Client: The target is a helix-turn-helix domain containing protein from Actinomycetes: MKADRPRRARQLGSEQVEQLIADYQSGATVYELGDRFGIERRTVSNILHRHGVPMRRRGLSPEQVDDAIHLYKLGWSLARVGDHFGVNHTTVLNKLRERGIPTRDSHGRPRVEAGGTR

The starting nanobody, numbered sequentially along its chain, is: EVKLVESGGGLVQPGGSLRLSCAASGGDLELIGMGWYRQTPGKQRDLVADISLSGRIKYGDSVKGRFTISRDNTKNTVYLQMNSLKPEDTAVYYCARKDPRRGGYDERNYAYWGQGTQVTVSS

Predicted complex (target, then binder):
């Protein structure tokens, strides 16, 4: 049986909506679901919202990482940046390292990893 | 409390220009992404332009090259310069402010909206 590619303008039936929600709750992204169900990503998000499905929080988005780098280069501490975006400062630190941004402590000293009890 | 007040809308001939302003108060607006959306009757709100804290700009496809978004943090104001206006640009234009704790351009990530300003392009 040949698989037909779904059209992007298709309306989803109730069983397809249930499957879309289940897939999302199992970890699929809205981009993956758009491709799977042949609909726009905005439509996936609207379906999830309409059915009361909470959107996952995944640290910092790429846009938020760009803004975090901007604030850091303006002199903000990692803690202050983290508070601004509602994430832990270690989340900010890790994203800066992934992007190759040199890091410092709040006084310009080399960063020293704290012990595990704090 | 956050308040967004749009101004600068009006009636203009095709090919004309308008400059919209969005004055914002309440909170640290220099630290927040801002956007412009527009809505015609019977349609959903469409992204017109967004400017992030870091200066990243995104335009809707139909306005790219004709509209320019900018911000003046000393006045807590975001501007939309609209050039080469066409009748299809007729809409209510809304200013919106992002929640910094939510990412992306989904309209649900904008926590505050202005009341809108009417732009009418007609000969």
């Amino acid at each position: 049986m040949k698989a037909d590619r779904p059209r992007r303008a298709r309306q989803l039936g109730s069983e397809q909506v249930e499957q879309l929600i289940a897939d999302y709750q199992s970890g699929a992204t809205v981009y993956e679901l758009g491709d799977r169900f042949g609909i726009e990503r905005r439509t996936v998000s609207n379906i999830l919202h309409r059915h009361g499905v909470p959107m996952r929080r995944r640290g910092l988005s790429p846009e938020q990482v760009d803004d975090a780098i901007h604030l850091y280069k303006l002199g903000w501490s990692l803690a202050r940046v983290g508070d601004h975006f509602g994430v832990n400062h270690t989340t900010v630190l890790n994203k800066l390292r992934e992007r190759g941004i040199p890091t410092r402590d709040s006084h310009g000293r080399p960063r020293v990893e704290a012990g595990g009890t704090r | 409390e956050v308040k967004l007040v749009e101004s600068g809308g009006g009636l203009v001939q095709p090919g004309g220009s308008l400059r919209l302003s969005c004055a914002a108060s309440g909170g640290d607006l220099e630290l927040i992404g801002m956007g412009w959306y527009r809505q015609t009757p019977g349609k959903q709100r469409d992204l017109v332009a967004d400017i992030s804290l870091s200066g990243r700009i995104k335009y809707g496809d139909s306005v790219k090259g004709r509209f320019t978004i900018s911000r003046d943090n000393t006045k807590n104001t975001v501007y939309l310069q609209m050039n080469s206006l066409k009748p299809e640009d007729t809409a209510v234009y809304y200013c919106a402010r992002k929640d910094p704790r939510r990412g992306g351009y989904d309209e649900r990530n904008y926590a505050y909206w202005g009341q809108g300003t009417q732009v009418t392009v007609s000969s």

Consultant: All structures and binding effects here are computed estimates, untested by experiment.

Client: What do E107F and R108S do in the binder's CDR3?

Consultant: Neither Glu107 nor Arg108 contacts the target consistently. Predicted affinity is essentially unchanged, so the starting design remains the template. The replacements also find no lasting partner, which probably explains it.

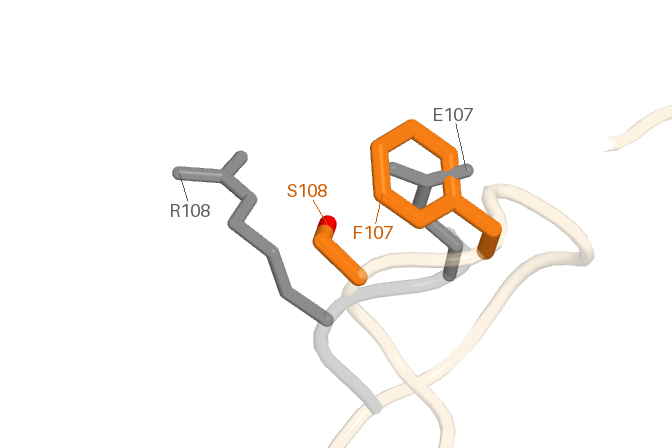
E107F and R108S, with old side chains gray, new ones orange, and no target residue, otherwise blue, close enough to draw. Throughout, dashed lines are the polar contacts of just the one model drawn; the text counts only contacts that most of the models share.

Client: And L31F with G33S, in CDR1?

Consultant: Leu31 rests against target Trp76 and His84, while Gly33 has no partner. Predicted affinity increases, and this candidate becomes the template. Phe31 keeps a backbone hydrogen bond to target His84 and lies against Leu71 and Trp76; Ser33 grazes target Asp67. The larger ring plausibly fills that hydrophobic patch better, though either mutation could contribute.

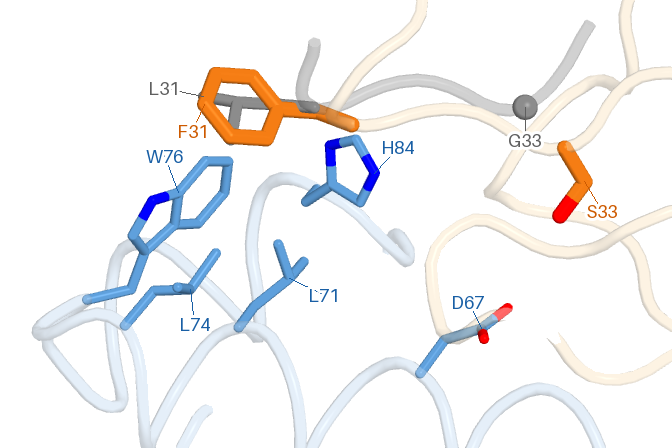
L31F and G33S with target Asp67, Leu71, Leu74, Trp76 and His84.

Client: What about G103E and G104A in CDR3?

Consultant: Gly103 brushes target Ser61, Glu63 and Gln64, and Gly104's backbone hydrogen-bonds to that glutamate. The candidate is predicted to bind worse. Glu103 forms a salt bridge with target Arg56, but Ala104 loses the backbone bond. Replacing both glycines may restrict the loop's shape.

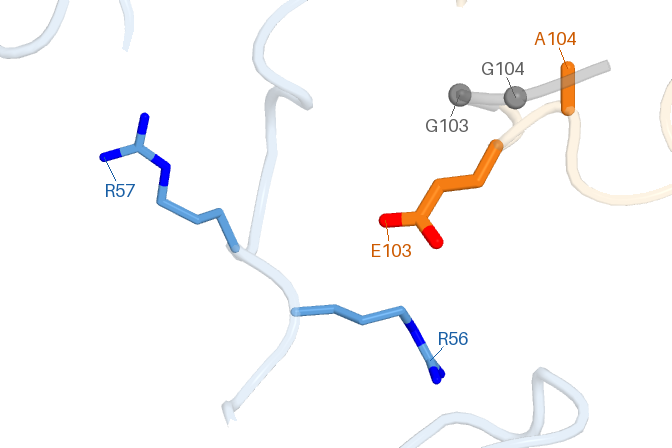
G103E and G104A with target Arg56 and Arg57.

Client: How do R102E and Y105D fare in that loop?

Consultant: Arg102's backbone bonds to target Gln64, and Tyr105 skims target Glu63. Predicted affinity decreases. The binder shifts, with Glu102 reaching target Tyr31 and Arg41 and Asp105 grazing target Ser61. The loop loses backbone bonds to Glu63 and Gln64, which may outweigh its new salt bridge to Arg41.

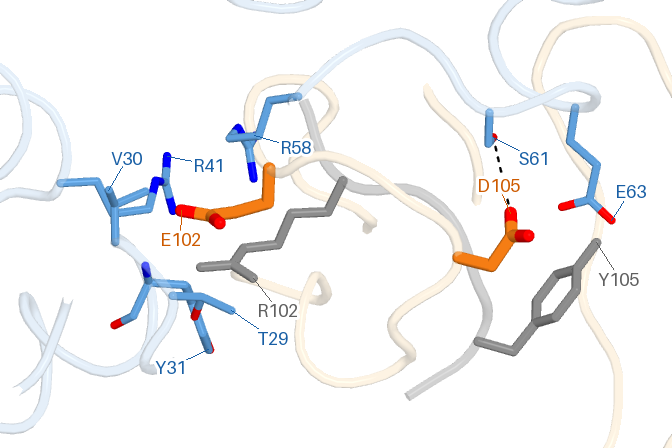
R102E and Y105D with target Tyr31, Arg41, Ser61 and Glu63.

Client: Suppose E30Y, S33G, R101G and R102P come together?

Consultant: Glu30 and Ser33 lightly touch target Leu74 and Asp67, respectively. Arg101 covers target Phe85 and Gly86, and Arg102 bonds to target Gln64. This is a far poorer predicted binder, with no reliable placement. Removing Arg101's side chain may cost packing, but four simultaneous mutations obscure the cause.

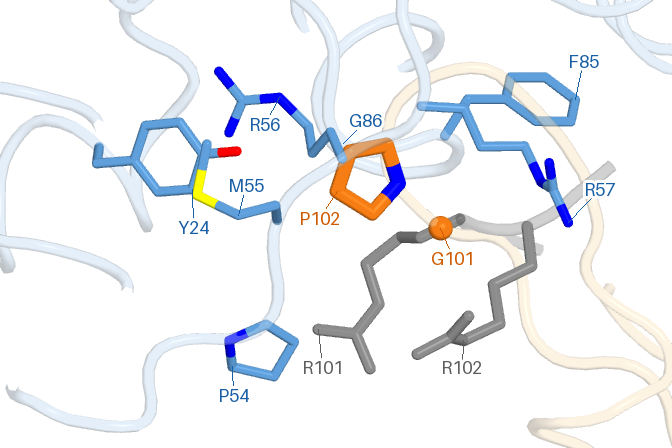
R101G and R102P with target Arg56, Arg57, Phe85 and Gly86.

Client: What happens with L53N and K98P?

Consultant: Leu53, in CDR2, sits against the target helix at Asp67, His70 and Leu71. Lys98, in CDR3, forms a salt bridge with target Glu63. Predicted affinity decreases sharply, and no convincing complex emerges. Polar asparagine probably suits that patch poorly, while proline removes a charge and constrains the backbone.

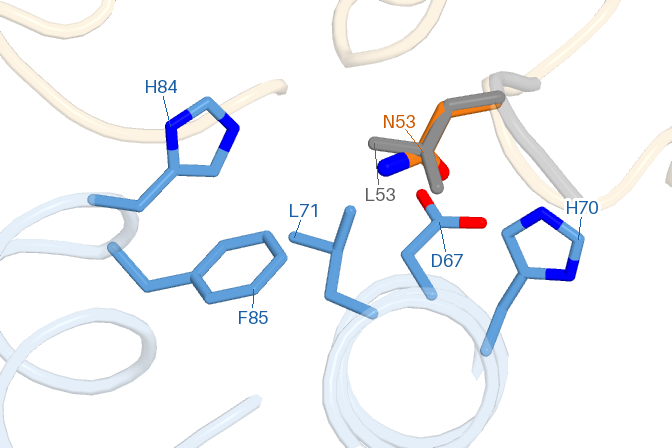
L53N with target Asp67, His70 and Leu71.

Client: And G55H with R102P?

Consultant: Gly55, in CDR2, has no steady partner; Arg102 has its backbone bond to target Gln64. The prediction is about level, so the template stays. In a shifted pose, His55 brushes target His70 and Pro102 meets target Arg58, Gly59 and Val87, while binder Arg101 loses its packing. Gains and losses may cancel.

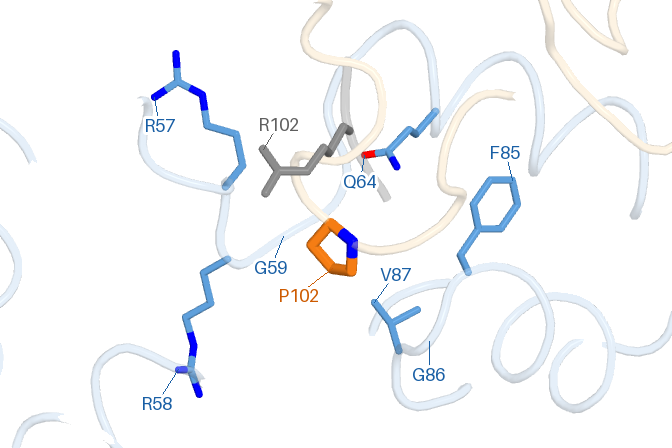
R102P with target Arg58, Gly59, Gln64 and Val87.

Client: What about S54H and R101L?

Consultant: Ser54, in CDR2, hydrogen-bonds to target Asp67 through both backbone and side chain; Arg101 lies over target Phe85 and Gly86. The candidate comes out far behind in the prediction, without a dependable pose. Histidine may be too bulky for serine's snug site, although Leu101 could share the blame.

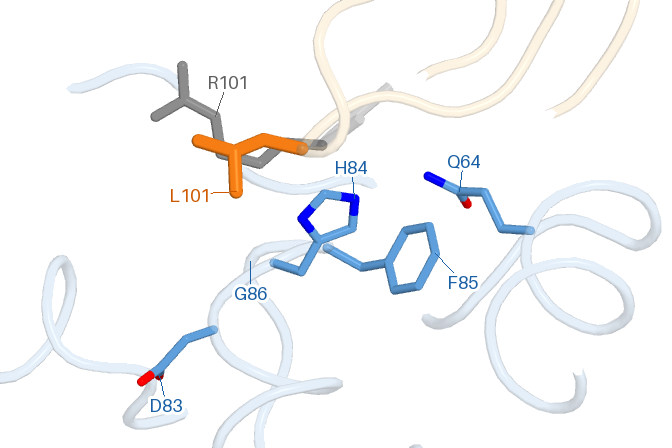
R101L with target Asp83, His84, Phe85 and Gly86.

Client: How about S52N and L53Y in CDR2?

Consultant: Ser52 also hydrogen-bonds to target Asp67, beside the patch that binder Leu53 covers. This candidate is predicted to bind much worse, and its contacts cannot be assigned with confidence. Tyrosine may crowd the helix, though this pair does not isolate its effect.

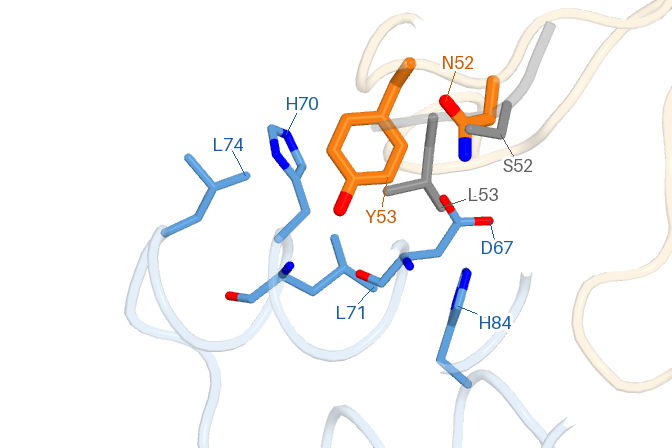
S52N and L53Y with target Asp67, His70, Leu71 and Leu74.

Client: What do K98R and P100V do in CDR3?

Consultant: Lys98 pairs with target Glu63, while Pro100 touches target His84 and bonds through its backbone to Gln64. Predicted affinity decreases. Arg98 and Val100 preserve those interactions, so the contacts do not explain the loss.

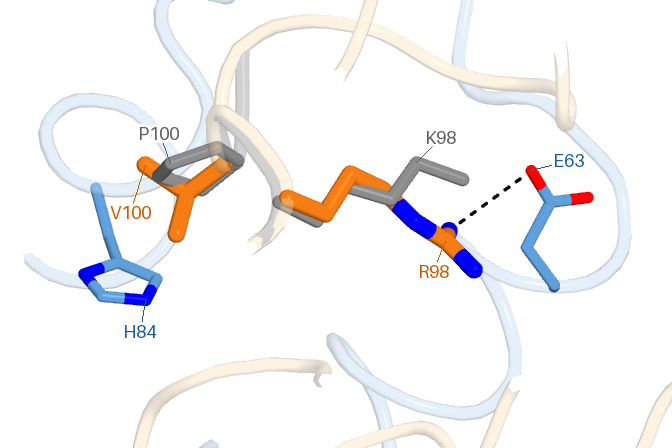
K98R and P100V with target Glu63 and His84.

Client: And S52N paired with G103D?

Consultant: Ser52 bonds to target Asp67, and Gly103 skims target Ser61, Glu63 and Gln64. Predicted binding hardly changes, and the template stands. Asn52 keeps the bond, suggesting that tyrosine is the main problem in the S52N, L53Y candidate. Asp103 hydrogen-bonds to target Ser61 but approaches negatively charged Glu63, and the shifted binder loses its Lys98 salt bridge, perhaps offsetting the gain.

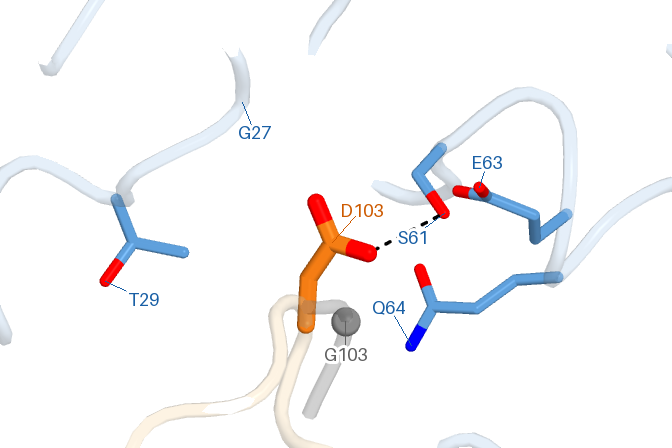
G103D with target Ser61, Glu63 and Gln64.

Client: What comes of E30N and R101H?

Consultant: Glu30 only grazes target Leu74, and Arg101 rests on target Phe85 and Gly86. The candidate comes out ahead in the prediction and becomes the template. Asn30 has no stable contact, while His101 keeps the packing and adds target Tyr31. Either that extra contact or removing the binder's negative charge at position 30 could help.

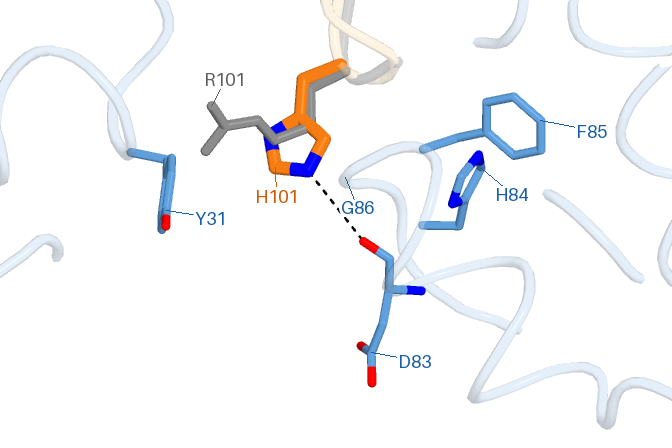
R101H with target Tyr31, Phe85 and Gly86.

Client: How do R56K and Y105K compare?

Consultant: Binder Arg56, in CDR2, lies along target Pro62, Glu63 and Asp66, bonding to Pro62's backbone and forming a salt bridge with Asp66. Tyr105 leans on target Glu63. This is a poorer predicted binder. Lys56 scarcely reaches Asp66, and Lys105 has no steady partner. Charge alone may not replace arginine's broad hydrogen-bonding group, and losing tyrosine may also matter.

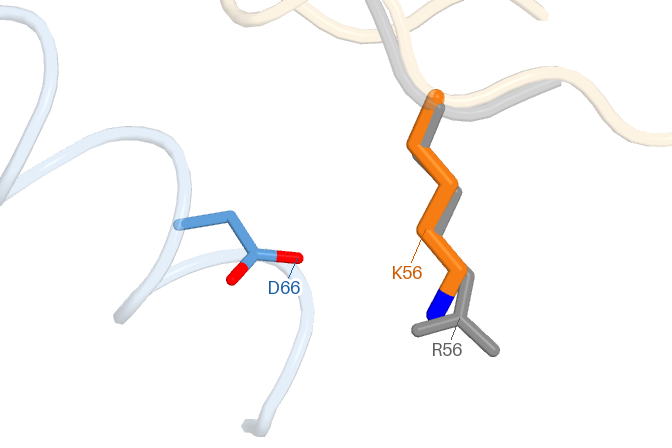
R56K with target Asp66.

Client: What if Y105K comes with H101R?

Consultant: His101 contacts target Tyr31, Phe85 and Gly86, and Tyr105 contacts target Glu63. Predicted affinity decreases greatly. Arg101 gives up Tyr31 but bonds to target Arg58 and Asp83; Lys105 again disengages, and CDR3 loses backbone bonds to target Glu63 and Gln64. Both candidates carrying Y105K fall behind, making it a suspect, though it never appears alone.

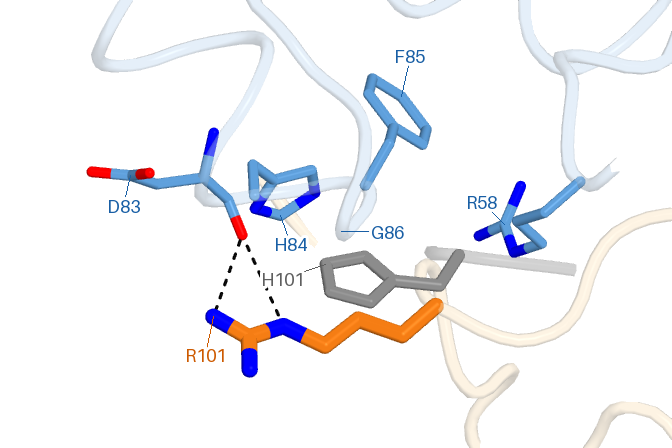
H101R with target Arg58, Asp83, Phe85 and Gly86.

Client: And L53V with R108K?

Consultant: Leu53 covers target Asp67, His70 and Leu71, and in this template Arg108 bonds to target Ser26's backbone. The candidate is predicted to bind worse. Val53 no longer reaches Leu71, and Lys108 loses the bond. Valine is probably too short, although either loss could count.

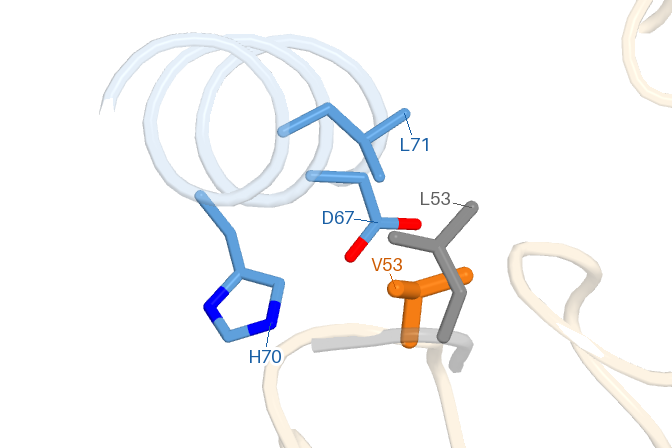
L53V with target Asp67, His70 and Leu71.

Client: What about L29K, F31L, K98Q and H101R?

Consultant: Leu29, in CDR1, has no regular partner. Phe31 meets target Leu71 and Trp76, Lys98 pairs with target Glu63, and His101 touches target Tyr31, Phe85 and Gly86. The prediction puts this candidate far behind, with no trustworthy pose. Giving up aromatic packing and a salt bridge together is a plausible cause.

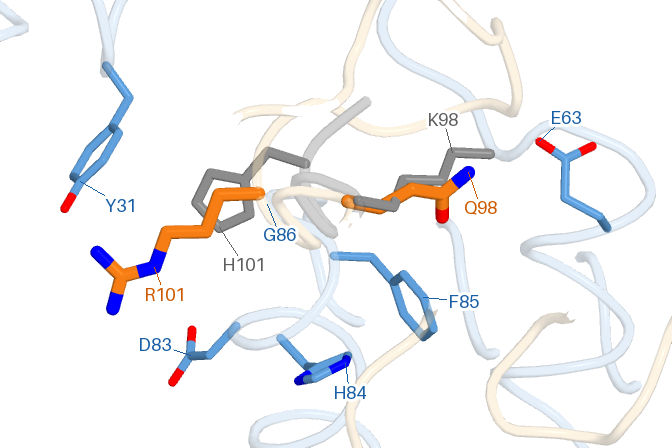
H101R and K98Q with target Tyr31, Glu63, Phe85 and Gly86.

Client: How about I32N, D99N, H101R and G103Q?

Consultant: Ile32, in CDR1, lacks steady contact, and Asp99, in CDR3, sits near like-charged target Glu32. His101 has the packing just described, and Gly103 brushes target Ser61, Glu63 and Gln64. Predicted affinity increases, making this the template. Asn32 grazes target His84, and Asn99 removes the apparent repulsion. Arg101 trades target Tyr31 for a salt bridge and hydrogen bond with Asp83, while Gln103 bonds to target Gln64 and Gly59's backbone. Better charge matching and added hydrogen bonds probably help, but no single mutation can take the credit.

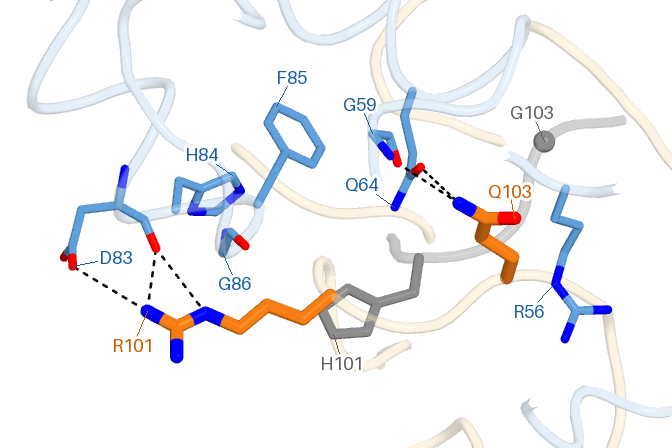
H101R and G103Q with target Gly59, Gln64, Asp83 and Phe85.

Client: Which design is best overall?

Consultant: That candidate, carrying E30N, L31F, I32N, G33S, D99N and G103Q, with position 101 back to arginine. It is predicted to bind far better than the start, with moderate confidence in its interface: EVKLVESGGGLVQPGGSLRLSCAASGGDLNFNSMGWYRQTPGKQRDLVADISLSGRIKYGDSVKGRFTISRDNTKNTVYLQMNSLKPEDTAVYYCARKNPRRQGYDERNYAYWGQGTQVTVSS

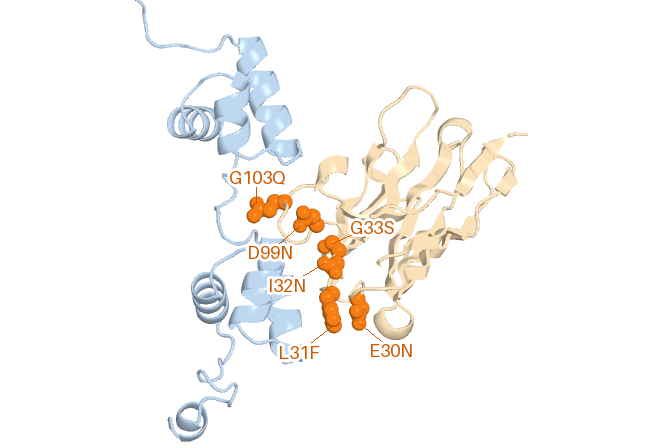
The final complex, with the target pale blue, the binder pale orange and side chains differing from the start as orange spheres.

Client: So what does this target want from a binder?

Consultant: The predictions favor hydrophobic Phe31 and Leu53 over the target patch around Leu71 and Trp76, and small hydrogen-bonding residues at binder positions 52 and 54 facing target Asp67. They also favor binder Arg56 and Lys98 opposite target Asp66 and Glu63, with Ser33 and Tyr105 bonding to that glutamate. In CDR3, Pro100 and either arginine or histidine at 101 cover target His84 to Gly86, and neutral Gln103 suits target Gln64.

Since mutations always come in groups, the cautions are inferences: avoid polar, shorter or bulkier residues at binder position 53, bulk at 54, lysine at 56 or 105, replacing Lys98, and adding acidic residues to CDR3.